# Side-chain changes in a minibinder directed at a fungal Prp3 domain

The target is a small nuclear ribonucleoprotein Prp3 C-terminal domain-containing protein from Agaricomycetidae, possibly represented by a single domain. The binding site spans helices, strands and loops, mixing nonpolar side chains with basic ones.

Target sequence: MLHEEVSFGSTGLPHSTEPQVTDSRIHYHALLTSHHIASPTKRRLMQQWSSDLGITGFAKVGYPGIIYAEGRQESVEEFVANIKAMQWLALRVRFIEPTELNDSVGSRSGRWLELQKIGEVLEQMRKRDRESLITDLGIGRSSKQ

Starting binder, a 67-residue minibinder: GPPLTPEQIESSVRFWRQLYPDLWDPELERFVRRKLQAGPISDDAMQSAVDAFLRRKYPGLFDAADN

Folding the sequences together gives this model.
Amino acid sequence: MLHEEVSFGSTGLPHSTEPQVTDSRIHYHALLTSHHIASPTKRRLMQQWSSDLGITGFAKVGYPGIIYAEGRQESVEEFVANIKAMQWLALRVRFIEPTELNDSVGSRSGRWLELQKIGEVLEQMRKRDRESLITDLGIGRSSKQ
Amino acid sequence: GPPLTPEQIESSVRFWRQLYPDLWDPELERFVRRKLQAGPISDDAMQSAVDAFLRRKYPGLFDAADN
Repeated sequence: MLHEEVSFGSTGLPHSTEPQVTDSRIHYHALLTSHHIASPTKRRLMQQWSSDLGITGFAKVGYPGIIYAEGRQESVEEFVANIKAMQWLALRVRFIEPTELNDSVGSRSGRWLELQKIGEVLEQMRKRDRESLITDLGIGRSSKQ
Repeated sequence: GPPLTPEQIESSVRFWRQLYPDLWDPELERFVRRKLQAGPISDDAMQSAVDAFLRRKYPGLFDAADN
């Protein structure tokens, strides 16, 4: 078969349309919060799913629970869906949205961390140059005094 | 460090409120505001203070039930 494209001269139209293949090469991230995270099973599943789906990020265990995940769109969406399917007292999806690829040295694809303190969460987000996503979830903080 | 400005206090209150959306009430808000007004406090120390407050107010909150 020759792959001849005729030009789409556009004299008229019909516009031939192949179905668009939605390619999720856009980097996505998600942030979720919960009352707490302590279950060894939930923690193990999140780590396993991060490996299976190519997700990097972290869970801050304890009270409150905070989950941050980044990766390809389809993977982040599936990761969040898997998390929502578990039982939670109060899980909230704060955002799922595109973001720039993280090229920080401390952040590597496929790495999943467990954190214990909010200061560690803020440090991880600072390494990604995304600290404002945590500090400004409800409102921007004044950075200047 | 220097005392927080009113704007910094409001930003911090909003930050903590959004982390505890189902347990935030006027008593917890007053507690957090008093901690912020008493001087600079680290986020980890505030987390510990809020955790202790919630454990006292809701004694069964952290029972060994599945989480």

All structures and binding effects here are model predictions, and experiments might show otherwise. Each variant is compared with the reference, the best design up to that point. Swapped residues always belong to the binder.

## 1. D43Q

The D43Q variant is thought to leave the binder much less able to bind, so the reference stands. D43, in helix 3, rests against target L122, whereas the glutamine variant cannot be placed reliably. The longer side chain may fit poorly, though this one contact hardly explains the loss.

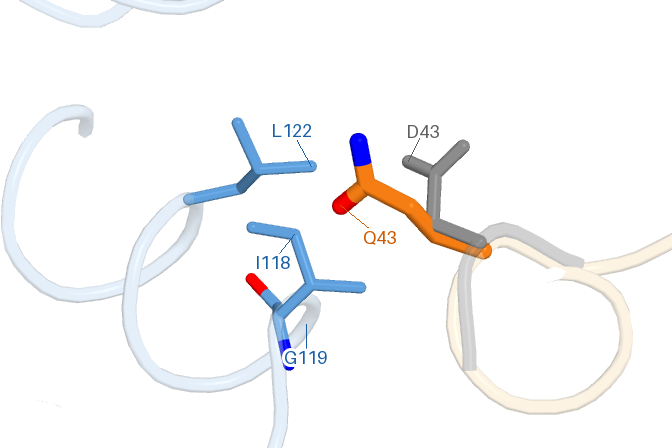
D43Q, overlaid on the reference pose near target I118, G119 and L122, with the old side chain gray, the new orange and target residues blue. The close-ups each come from a single predicted structure, whose polar contacts are dashed; the description keeps to bonds found in a majority of the models.

## 2. D22E and F62W

For predicted binding, D22E with F62W is strongly detrimental, and both are discarded. Loop residue D22 hydrogen-bonds to target H35 and forms a salt bridge with target R92, while F62 in helix 4 packs against target Y63. Both replacements are larger, and either could explain why no dependable pose emerges.

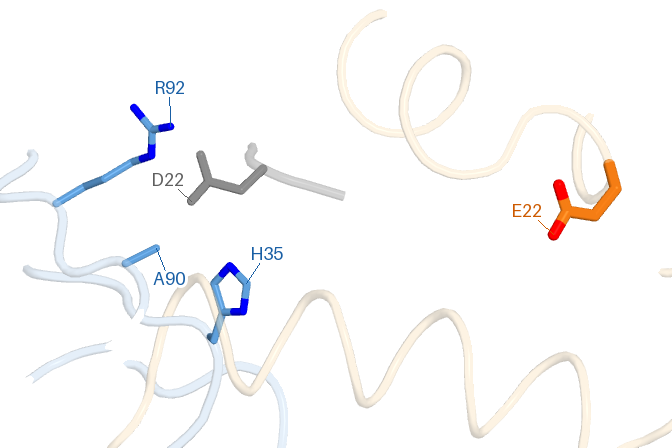
D22E, overlaid on the reference pose near target H35, A90 and R92.

## 3. L23Q

With L23Q, predicted binding strength persists at about the same level, and the reference is retained. The loop leucine packs against target H35 and Y63, whereas glutamine hydrogen-bonds to Y63. The polar contact apparently offsets the lost packing.

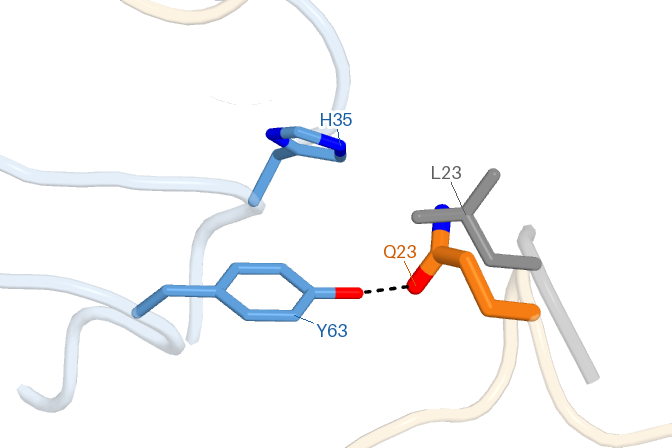
L23Q beside target H35 and Y63.

## 4. Q47E

The expectation is that Q47E greatly strengthens binding, and it becomes the reference. In helix 3, glutamate keeps glutamine's packing and backbone hydrogen bond with target I118, adding a salt bridge to target K60 and packing against target K117. Binder S48 also gains a hydrogen bond to K117. A negative charge with unchanged reach plausibly suits these lysines.

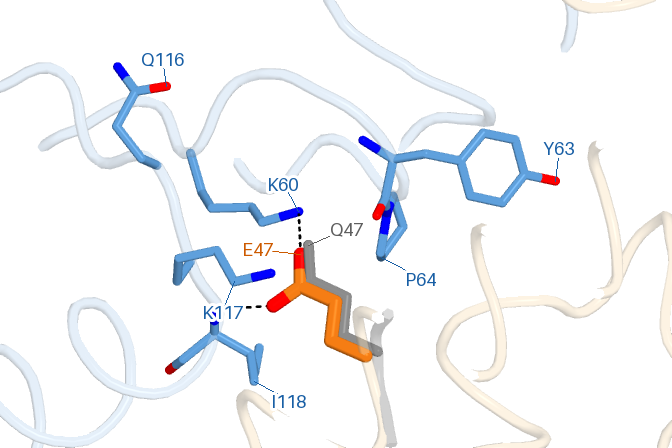
Q47E among target K60, Y63, P64, Q116, K117 and I118.

## 5. D22A and N67H

With D22A and N67H, modelled recognition is far poorer than in the reference, which stands. Alanine loses the salt bridge to target R92 and only grazes target H35. At the C-terminus, N67 contacts target H36 and A38, while histidine instead packs against target Q87 and hydrogen-bonds through its backbone to target K42. Binder W16 gains packing on target I118, evidently without compensating.

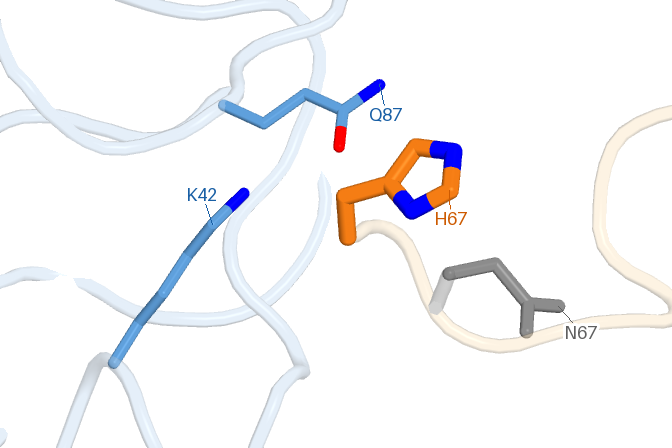
N67H near target K42 and Q87, with the old binder overlaid on the new pose.

## 6. F62W and D66Q

F62W with D66Q is predicted to leave the binder far less able to bind, and neither is kept. In the reference, F62 meets target Y63, and D66 in the C-terminal loop contacts target H36 and S39 and pairs with K42. The variant has no trustworthy pose, perhaps through added bulk, lost charge or both.

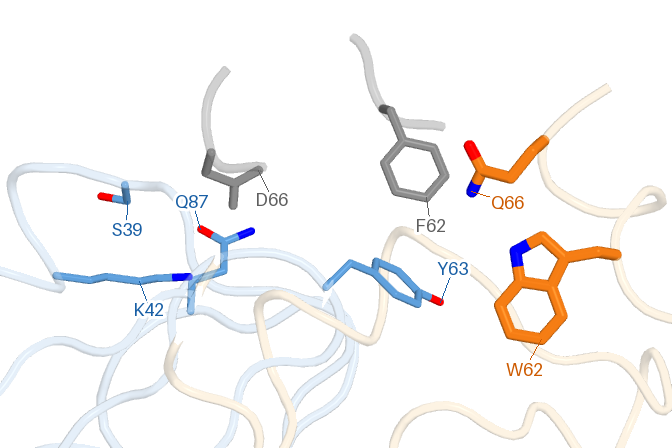
D66Q and F62W, overlaid on the reference pose near target S39, K42, Y63 and Q87.

## 7. Y20I and D22Y

For computed binding, Y20I with D22Y is highly detrimental, so the reference is unchanged. At loop position 20, isoleucine retains tyrosine's contact with target Y63 but loses P64. Y22 packs against target H35 and A90 but cannot form the R92 salt bridge. This packing, and that gained between binder R14 and target I139, seems insufficient compensation.

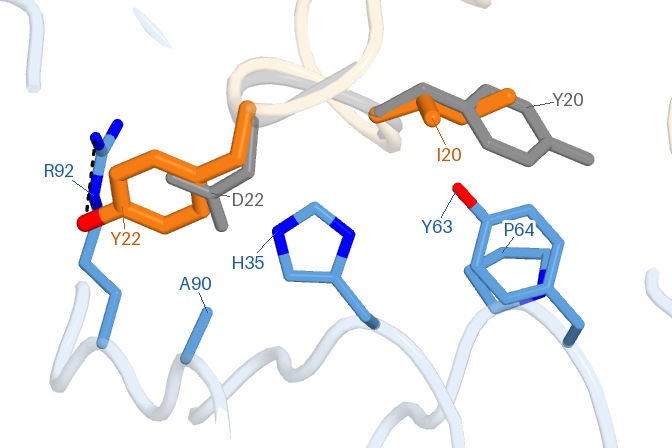
D22Y and Y20I near target H35, Y63, P64, A90 and R92.

## 8. Q18A and F62Y

With Q18A and F62Y, predicted binding strength grows, and both enter the reference. In helix 1, alanine gives up contact with target G138 but keeps L137 and the backbone hydrogen bond to target R94, which needs no long side chain. Y62 meets target Y63 as phenylalanine did. These contacts do not explain the gain or assign it to either swap.

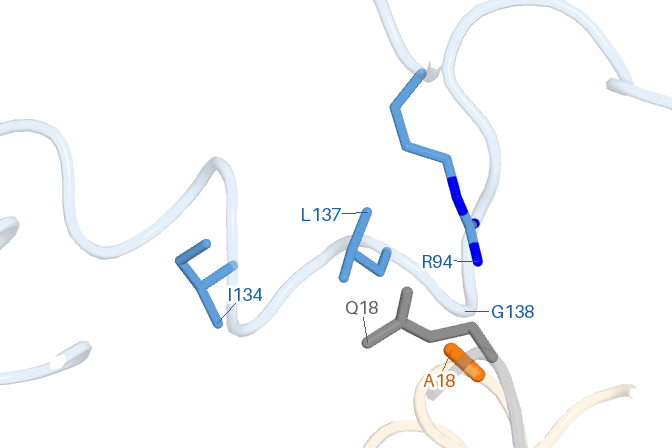
Q18A beside target R94, I134, L137 and G138.

## 9. L19K and D51E

L19K with D51E is expected to weaken binding sharply, and both are dropped. L19 in helix 1 packs against target P64 and I118, while D51 in helix 3 merely brushes target Y63. The variant's placement is uncertain. A charge on that nonpolar patch is the likelier cause, although it is not tested alone.

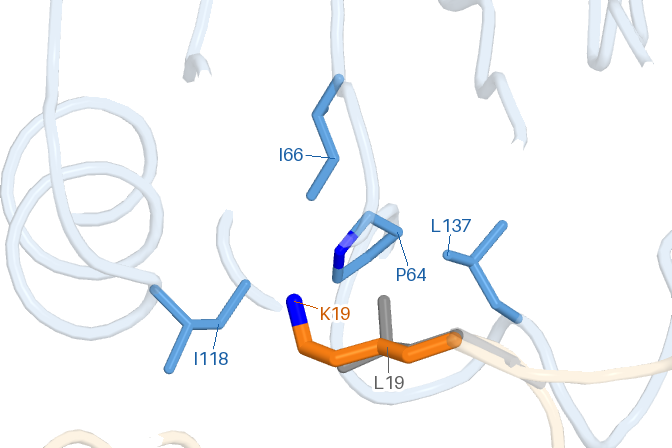
L19K, overlaid on the reference pose near target P64, I66, I118 and L137.

## 10. L19M

With L19M, predicted recognition is poorer than in the reference, so leucine stays. Methionine keeps target P64 and I118 and also reaches L137, so the contacts alone do not explain the decline. Branched leucine may fit better than a long, flexible chain such as methionine or lysine.

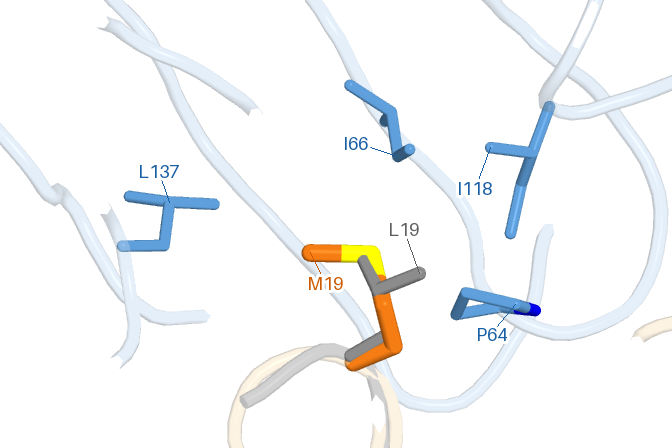
L19M among target P64, I66, I118 and L137.

## 11. A18G and D43P

A18G with D43P is thought to leave the binder better able to bind, making this the reference. Glycine loses target L137 but preserves the backbone hydrogen bond to R94. Proline keeps contact with target L122, which binder F15 now also reaches. Meanwhile, binder L19 loses target P64, and binder Y20 loses a hydrogen bond to the target Y63 backbone. Compact, nonpolar proline may suit L122 better than aspartate or glutamine, but neither swap is isolated.

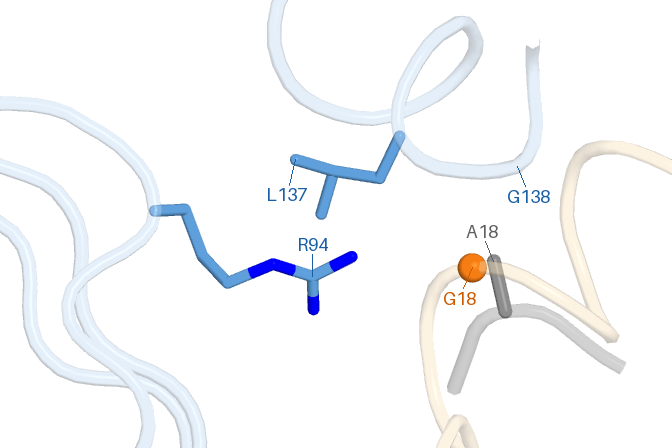
A18G beside target R94, L137 and G138.

## 12. D22N and Y62F

For predicted binding, D22N with Y62F is severely detrimental, and neither is adopted. Asparagine resembles aspartate in size but loses the salt bridge, making only faint contact with target H35, A90 and R92. F62 still packs against target Y63. The missing charge is the stronger suspect, though Y62F may contribute.

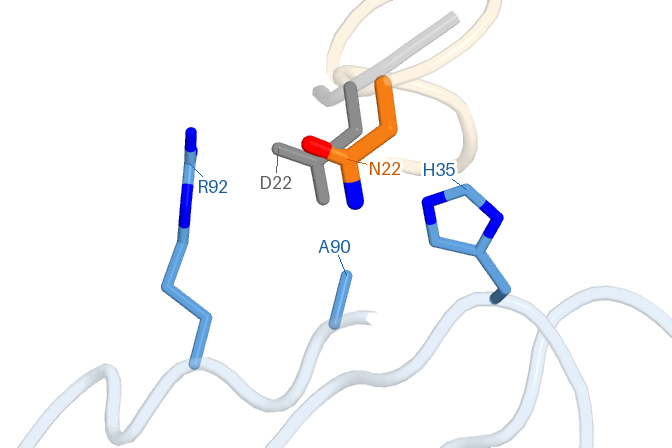
D22N near target H35, A90 and R92.

## 13. E47S and D66Q

With E47S and D66Q, computed binding strength shrinks greatly, and the reference stands. Short, neutral serine loses the target K60 salt bridge and the I118 backbone hydrogen bond, only skimming Y63 and I118. Binder S48 loses its bond to target K117. Q66 makes no lasting contact, forfeiting target H36 and K42. Losing ion pairs at both sites plausibly explains the decline.

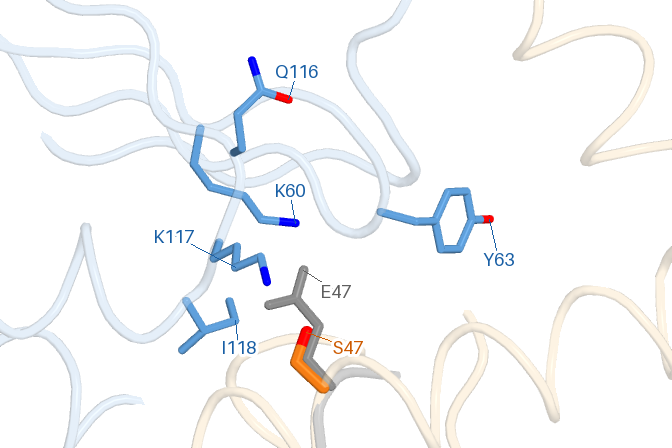
E47S near target K60, Y63, Q116, K117 and I118.

## 14. S48D

S48D is expected to leave binding essentially unchanged, and serine is retained. In helix 3, a salt bridge replaces the hydrogen bond to target K117, and binder D66 gains a hydrogen bond to the target S39 backbone. Serine may already satisfy this lysine adequately.

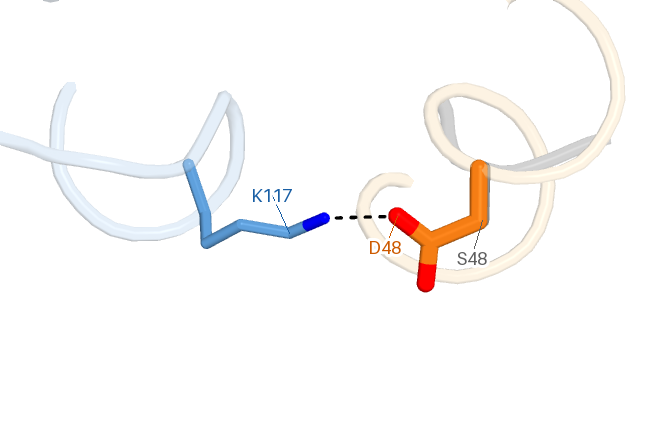
S48D beside target K117.

## 15. E29K and L61M

With E29K and L61M, modelled recognition is much poorer than in the reference, which is kept. E29 in helix 2 has no persistent target contact, while L61 in helix 4 packs against target H35 and L89. No convincing pose is found. Methionine could disturb that packing, or the charge reversal could act indirectly.

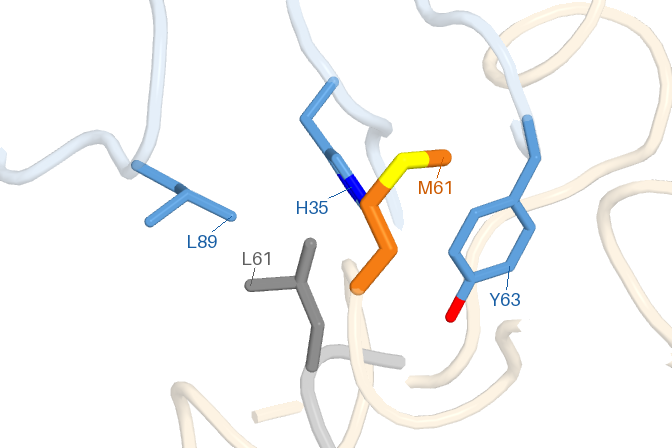
L61M, overlaid on the reference pose near target H35, Y63 and L89.

## 16. D44E and E47I

D44E with E47I is predicted to leave the binder far less able to bind, so neither is carried forward. D44 in helix 3 packs against target K117 and hydrogen-bonds to the G119 backbone, a geometry that longer glutamate could upset. Isoleucine cannot reproduce E47's polar bonds to target K60 and I118. Without a reliable pose, these explanations remain tentative.

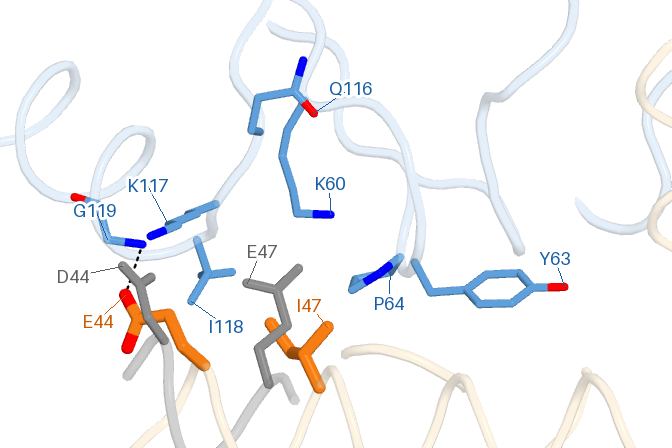
E47I and D44E, overlaid on the reference pose near target K60, Y63, P64, Q116, K117, I118 and G119.

## The resulting design and the target's preferences

The best design is variant 11, which differs from the start by Q18G, D43P, Q47E and F62Y. It is predicted to bind far better, with a confidently modelled interface.

Final sequence: GPPLTPEQIESSVRFWRGLYPDLWDPELERFVRRKLQAGPISPDAMESAVDAFLRRKYPGLYDAADN

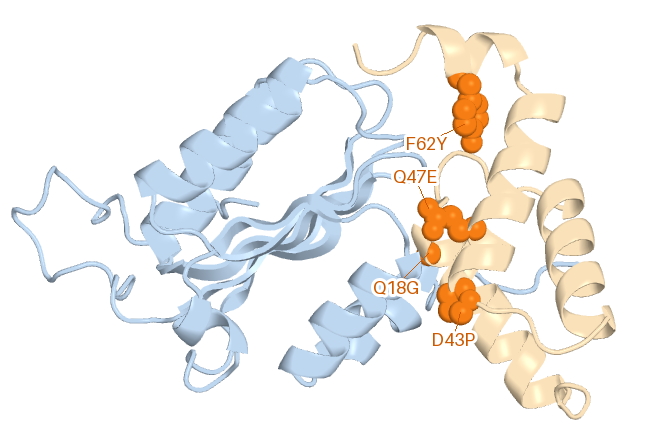
The final complex, with the target pale blue, the binder pale orange and side chains differing from the start as orange spheres.

The predictions favor acidic side chains facing the target's basic residues. The clearest case is binder E47, beside target K60 and I118. Binder D22 against target R92, D66 against K42, and D44 against K117 and G119 also seem worth preserving, although they are changed only in paired swaps.

Nonpolar packing supports these contacts. Binder F15, W16 and L19 gather around target I118, binder Y20 meets target P64, and binder L61 meets target H35 and L89. The favored design also has glycine at 18, whose backbone bonds to target R94, proline at 43 against target L122, and tyrosine at 62 against target Y63. Binder positions 23 and 48 tolerate glutamine and aspartate, respectively.

The predictions disfavor glutamine at binder position 43 and methionine at 19. Paired swaps also caution against neutralizing D22, E47 or D66, lengthening D22 or D44, and introducing lysine at 19, methionine at 61 or tryptophan at 62.